Mutations in a nanobody designed against ion-translocating oxidoreductase complex subunit G

The target was ion-translocating oxidoreductase complex subunit G from Buchnera aphidicola subsp. Acyrthosiphon pisum.

Target sequence: MPSNIYHTFEKKSYKIKNKLLGDHKIHNLWVLFKNKKPVAAIVETTAPDGYSGAINMLVAAYFNGEIINARVLSHKETPGIGDKIDLSISNWITRFTGMYVASIEDKDFKLRKYGGKIEQFTGATITPQSVTNSIKRTVVFIKKIPFIFDFLNKGIYEYQKFFK

Starting nanobody, numbered sequentially along the chain: EVQLLESGGGLVQPGGSLRLSCAASGFTVDDSSMSWVRQAPGKGPEWVSGINDVLVAPYYADSVQGRFTISRDNSKNTLYLQMNSLRAEDTAVYYCARLPSPDDLPGPSDVHIESRGQGTLVTVSS

Predicted structure:
């Protein structure tokens, strides 16, 4: 569910599929507009490789790659071990707010145990790395959304290329 | 080698229907952004409809919304355009076109046609 802050933007919703969202299923996308200009997106996404199975998430970011927030929607993680990804249990996931994903090759966007800059919580490695990877992939996808919308809004604008 | 071959065009009366086919080889239609583009006599190209590897719902130009349906058959690697309630202004050469995946584009100004067929003529006349 989008937060209160997103109610100040005009929203448009879409059904999407993309491998960066962690599976081949249909996901929801909301594009946020400010002054009629698309600026950010909220995407339902999946971390398929949590310790106890798939973790369903919501990730919001600006199109430049800055994370607005991330939230776990559902998981089957063991209480007291991997469940600290859930905001109701721990604030660990709030550390992503304001972070920036440069590209899919962003070496800093990993757990510190694996050479990155993301602190993990005690007692688990697989699940927080899975969530971190999912957020990274999803922000990379979000950064491409303006290009998708240019295509949809303009159609085939390259008339000279069509018949050259 | 990528090839696109359109077929199914012909002469039809106003209000009639036609189904265009676009047989693809050298790539998989299911994994691609695909469109129908038309060019009426003496006019520039007009985008008609698209289906891509990201958005689930097909998309249509306002001029054909509700009358045309784009679809694909992945087992035959073929794109279709079902055209109903045809009008004289639908008269055009119709092209099947492959577009770049959004994953491959550096920016919005780089949207372009990667490949197209030779077209199939649709004439709507009484």
């Amino acid at each position: 569910m989008p937060s209160n802050i997103y109610h100040t933007f005009e929203k448009k919703s879409y059904k999407i599929k993309n491998k960066l969202l962690g599976d081949h299923k249909i996901h929801n996308l909301w594009v946020l507009f400010k002054n009629k200009k698309p600026v950010a997106a909220i995407v339902e996404t999946t971390a398929p490789d949590g310790y106890s199975g798939a973790i369903n998430m919501l990730v919001a970011a600006y199109f430049n790659g800055e994370i607005i927030n991330a939230r776990v929607l559902s998981h089957k993680e063991t209480p007291g071990i991997g469940d600290k990804i859930d905001l109701s249990i721990s604030n660990w996931i709030t550390r992503f707010t304001g972070m920036y994903v440069a590209s899919i090759e962003d070496k800093d966007f990993k757990l510190r145990k694996y050479g990155g800059k993301i602190e993990q919580f005690t007692g688990a490695t697989i699940t927080p790395q899975s969530v971190t990877n999912s957020i990274k992939r999803t922000v990379v996808f979000i950064k491409k959304i303006p290009f998708i919308f240019d295509f949809l809004n303009k159609g085939i604008y390259e008339y000279q290329k069509f018949f050259k | 080698e990528v090839q696109l071959l359109e077929s199914g065009g012909g002469l039809v009366q106003p209000g009639g229907s036609l189904r265009l086919s676009c047989a693809a080889s050298g790539f998989t239609v299911d994994d691609s952004s695909m469109s129908w583009v038309r060019q009426a006599p003496g006019k520039g190209p007009e985008w008609v409809s698209g289906i891509n590897d990201v958005l689930v719902a097909p998309y249509y130009a306002d001029s054909v919304q509700g009358r045309f349906t784009i679809s694909r058959d992945n087992s035959k690697n073929t794109l279709y355009l079902q055209m109903n309630s045809l009008r004289a202004e639908d008269t055009a050469v119709y092209y099947c076109a492959r577009l770049p995946s959004p994953d491959d584009l550096p920016g919005p100004s780089d949207v372009h046609i990667e490949s197209r067929g030779q077209g199939t003529l649709v004439t709507v006349s009484s």

All structures here were computed models, and the binding outcomes were predicted from them rather than measured.

The first mutant carried N52Y in CDR2, where the asparagine had only grazed target L152. The prediction was that N52Y may render the binder less potent than the starting design, which remained the current lead. The mutant could not be placed reliably on the target, so no contacts explained the loss, though the ring may have been too bulky.

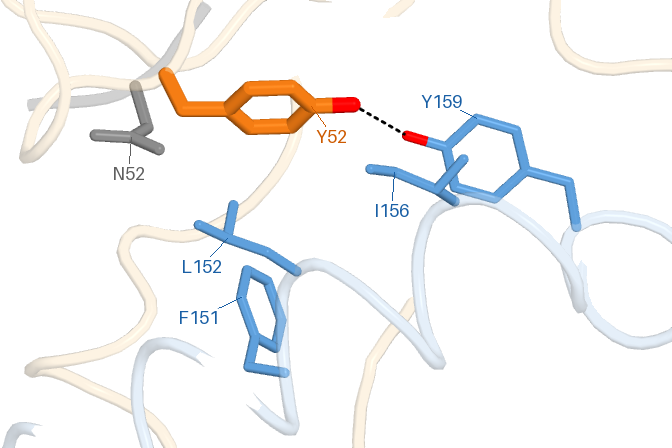
N52Y with target F151, L152, I156 and Y159, with the old side chain in gray, the new one in orange and target residues in blue. The close-ups each come from a single predicted structure, whose polar contacts are dashed; a bond that most other predictions lack is treated as absent in the text.

P108K replaced a CDR3 proline that rested against target F147. Predicted binding by this variant trailed that of the current lead, and it was dropped. No dependable binding position emerged. A flexible, charged lysine was plausibly a poor substitute for a rigid ring lying against an aromatic side chain.

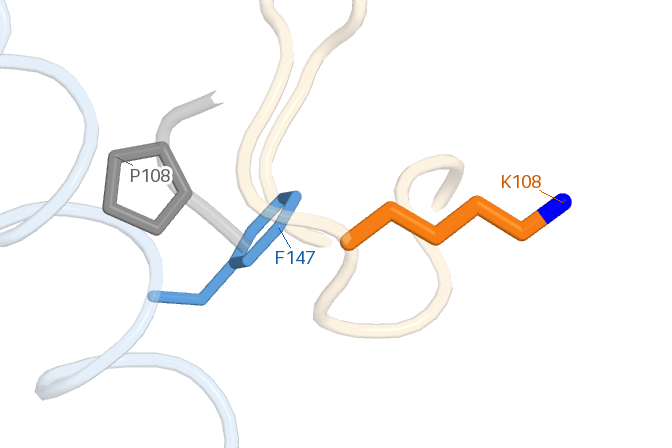
P108K near target F147, with the old binder laid onto the new pose.

The next mutant combined N52L with L99A and H112Y in CDR3. Binder N52 had grazed target L152, L99 had packed against target F151, and H112 had brushed target E158. The variant behaved in the models as a binder roughly equivalent to the current lead and was not kept. Both L52 and A99 met target F151, while Y112 stayed marginal. The binder shifted, bringing W47 onto target L152, Y59 onto target F149 and D104 into a salt bridge with target K144, yet these added contacts brought no net gain.

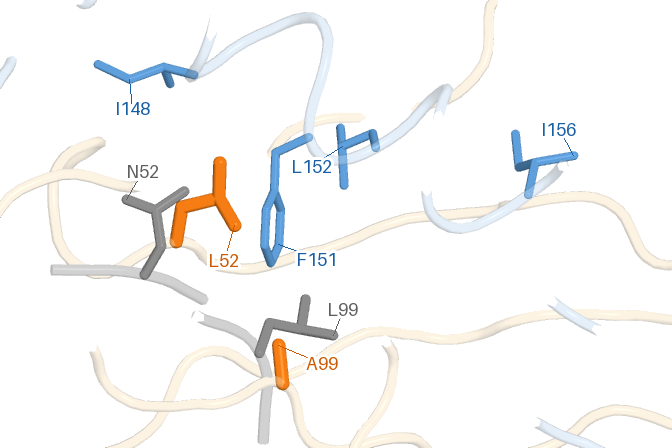
L99A and N52L with target I148, F151, L152 and I156.

P102F changed a CDR3 proline that lay against target I148. This mutation was expected to strengthen the complex, and the mutant became the current lead. F102 kept that contact, reached target N18, F141 and K144, and made a backbone hydrogen bond to K144. Framework W47 also picked up target L152. The larger ring probably covered a mostly nonpolar patch that proline had only partly reached.

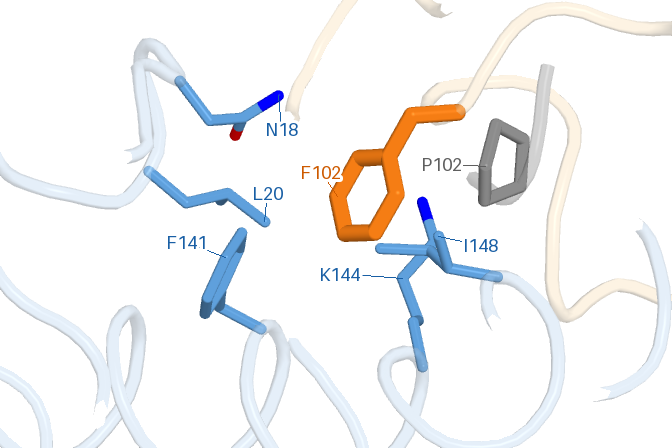
P102F with target N18, L20, F141, K144 and I148.

V54T, H112R and I113K came together. In CDR2, V54 had contacted target I16, F141 and I148 and shared a backbone hydrogen bond with target K17. In CDR3, H112 had skimmed target F151 and E158, and I113 had leaned on target E158 and Y159. This form of the binder was predicted to grip the target about as tightly as the current lead, which stayed in place. In a shifted pose, T54 lost target I148 but kept its other partners, perhaps because threonine has nearly the shape of valine. R112 and K113 found no lasting contact, while other contacts were traded around the framework.

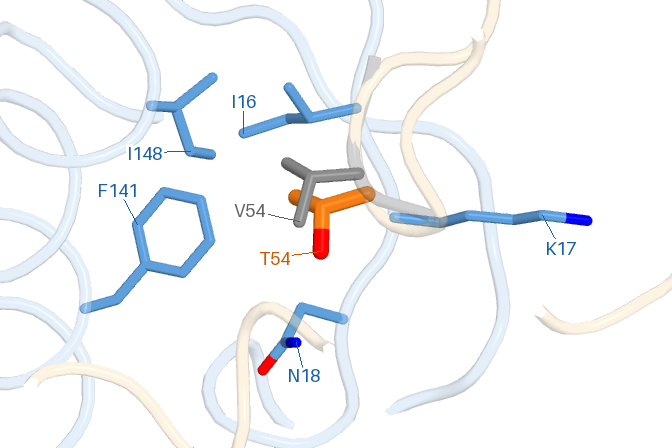
V54T with target I16, K17, N18, F141 and I148.

S33A altered a CDR1 serine that had no consistent contact with the target. For this variant, the computed affinity held about steady, and the mutation was not retained. A33 also stayed clear of the target, which probably explained the indifference, although some contacts rearranged elsewhere.

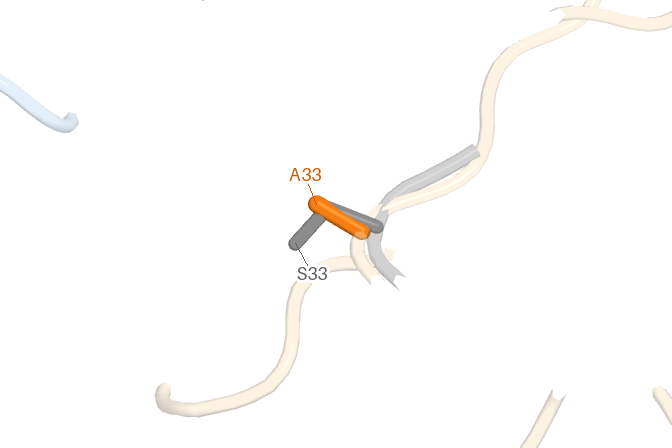
S33A, with no target residue close enough to be drawn.

Another mutant joined N52T to the CDR3 mutations P106T and I113F. Binder N52 had lightly touched target I148 and L152, P106 had lacked a stable partner, and I113 had rested on target E158 and Y159. The models indicated that the set may render the binder more potent, and all three joined P102F in the current lead. F113 sat against target Y159 and F162, whereas T52 only grazed target I148 and T106 only grazed target F147. Binder V54 lost target I16. Aromatic packing by F113 was a possible cause, but no mutation was tested alone.

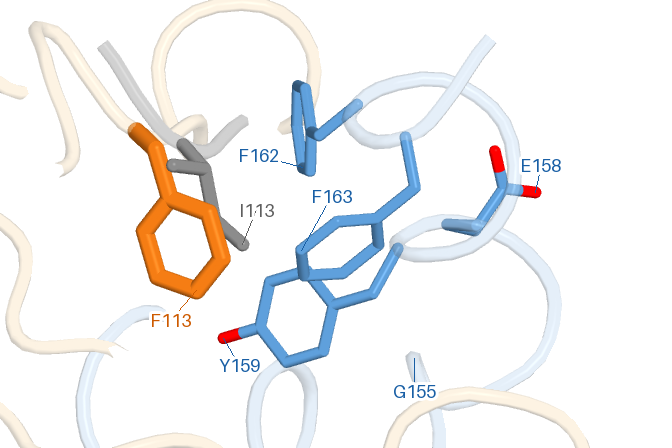
I113F with target G155, E158, Y159, F162 and F163.

G107S, H112Y and F113V all fell in CDR3. G107 had brushed target F147, H112 by then had no regular partner, and F113 had contacted target Y159 and F162. Modelled binding by this variant resembled that of the current lead, so it was set aside. S107 remained peripheral, Y112 reached target K161, and V113 met target I156 and F162. Framework V37 and P45 also gained target F162. Either the ring at binder position 113 was dispensable or the new contacts offset its removal.

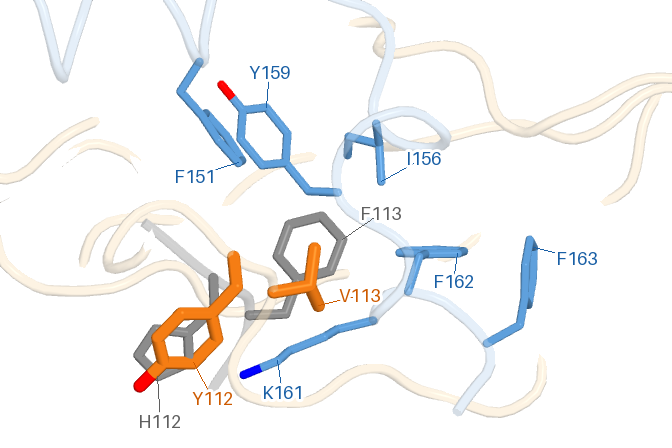
F113V and H112Y with target F151, I156, Y159, K161, F162 and F163.

F102N, D103Y and G107F were then combined in CDR3. F102 had covered target N18, F141, K144 and I148, D103 had hydrogen bonded to target N18 and K144, and G107 had skimmed target F147. The combination was expected to weaken the complex greatly and was discarded. N102 had no lasting contact, Y103 lay on target F147, and F107 met target K144, P146 and F147. The binder shifted, and its L105 and P108 came off target F147. Losing the F102 ring was a likely contributor, given its earlier benefit, but the new aromatics may also have displaced the loop.

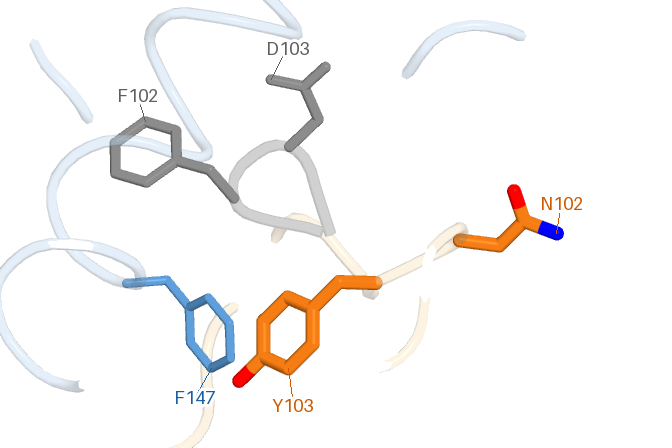
F102N and D103Y with target F147, with the old binder laid onto the new pose.

V111L lengthened a CDR3 side chain that sat against target F147 and F151. Variant V111L behaved in prediction as a binder comparable to the current lead and was not adopted. L111 kept both partners and added target Y157, while binder F113 lost target Y159 amid other exchanges. The site appeared to accept either aliphatic residue.

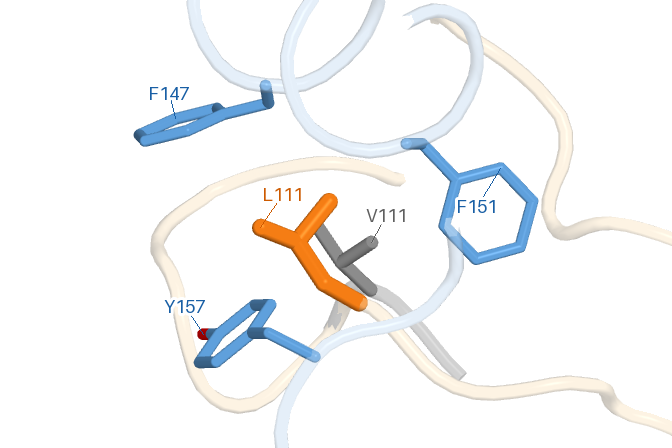
V111L with target F147, F151 and Y157.

V54D was made alongside D103E and L105Y. Binder V54 had packed against target F141 and I148 and paired with the backbone of target K17. In CDR3, D103 had hydrogen bonded to target N18, L105 had lain on target F147, and both had made backbone hydrogen bonds to target K144. This form was predicted to grip the target far less tightly than the current lead and was dropped. Its placement was too uncertain to read contacts from. Putting a carboxylate against nonpolar residues at position 54 was a plausible cause, though the other mutations could have contributed.

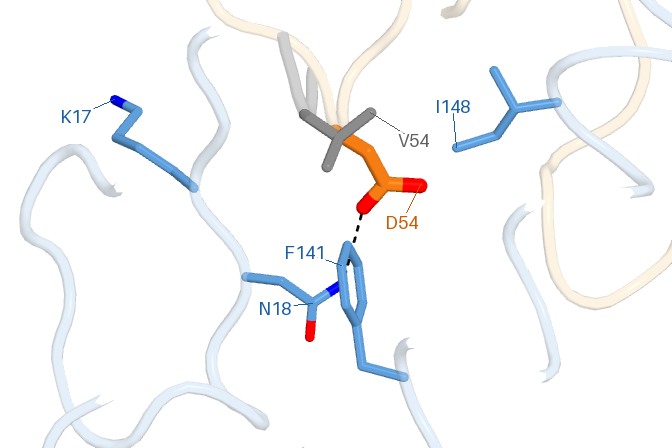
V54D with target K17, N18, F141 and I148.

Y59L replaced a CDR2 tyrosine that made only glancing contact with target Y14 and N153. For this variant, the predicted affinity improved, and Y59L was carried into the current lead. L59 settled against target L152, suggesting that a compact nonpolar side chain fitted this helical surface better than the longer, hydroxyl-tipped ring.

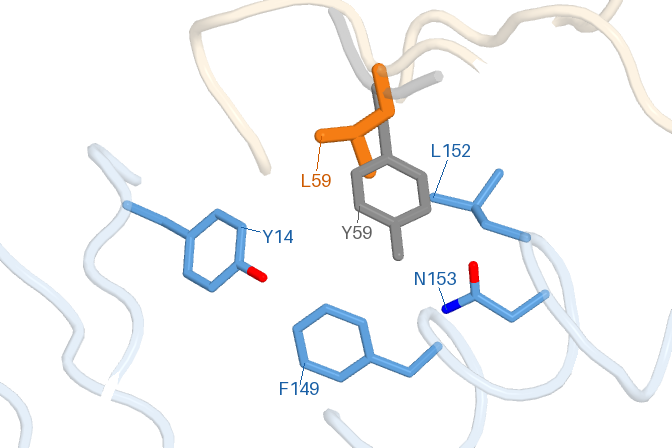
Y59L with target Y14, F149, L152 and N153.

V54E changed the CDR2 valine that still contacted target F141 and I148 and the backbone of target K17. Modelling suggested that V54E may render the binder far less potent than the current lead, so valine stayed. E54 preserved the backbone hydrogen bond but lost both packing contacts, and binder F102 lost target N18, among other changes. The backbone bond apparently could not compensate for a charged side chain at a hydrophobic site, consistent with the mutant containing V54D.

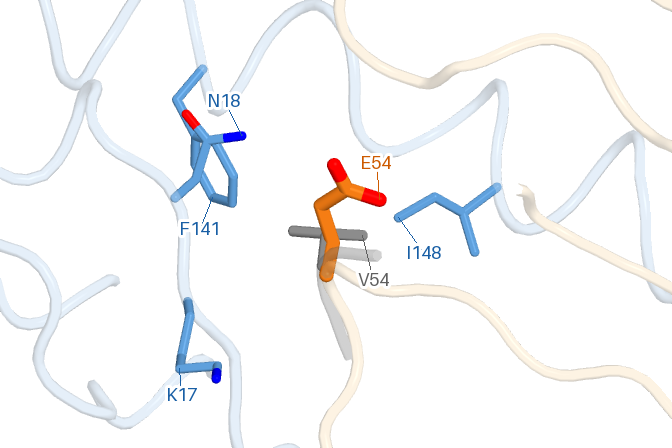
V54E with target K17, N18, F141 and I148.

G107M added a side chain where the CDR3 glycine had just brushed target F147. Computed binding by this variant resembled that of the current lead, and glycine was kept. M107 touched the same residue just as faintly, so it probably buried little extra surface.

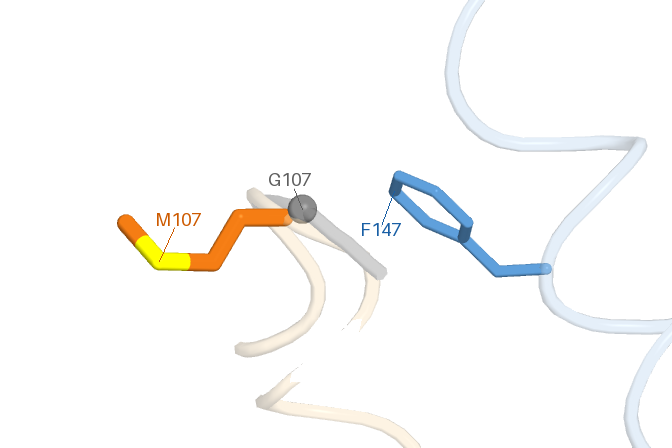
G107M with target F147.

The best design overall carried N52T, Y59L, P102F, P106T and I113F. It was predicted to bind far better than the starting nanobody, and its interface was modelled with confidence.

Final sequence: EVQLLESGGGLVQPGGSLRLSCAASGFTVDDSSMSWVRQAPGKGPEWVSGITDVLVAPLYADSVQGRFTISRDNSKNTLYLQMNSLRAEDTAVYYCARLPSFDDLTGPSDVHFESRGQGTLVTVSS

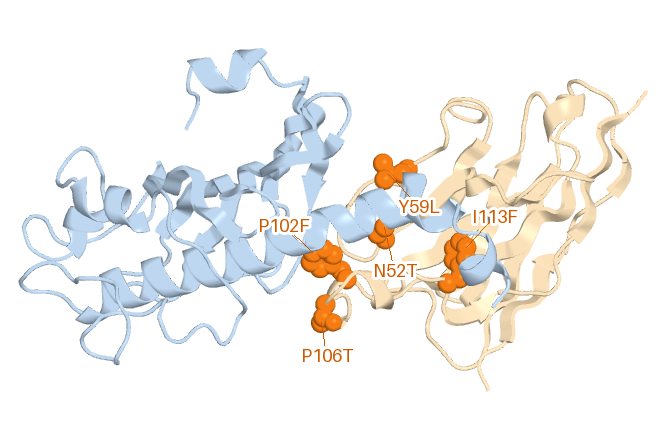
The whole final complex, with the target in pale blue, the binder in pale orange and the side chains that differ from the start as orange spheres.

Against this target, the predictions favored nonpolar coverage of the helical surface from F141 to F163. The clearest preferences were an aromatic ring at binder position 102, against target F141, K144 and I148, and leucine at position 59, against target L152. Position 54 suited a small uncharged side chain, with the backbones of binder V54 and V56 bonding to target K17 and K15. Binder L99, P100, L105, P108 and V111 covered target F147 and F151, while D103 made polar contacts with target N18, K19 and K144. Framework W47 met target L152 and I156, and binder P45, F113 and R116 together covered target Y159, F162 and F163, although F113 was favored only in company with T52 and T106.

The predictions disfavored an acidic residue at binder position 54, tyrosine at 52, lysine at 108 and the combination that removed F102 while adding aromatics at 103 and 107. They were largely indifferent to S33A, G107M and V111L, and extra contacts alone did not reliably improve predicted binding.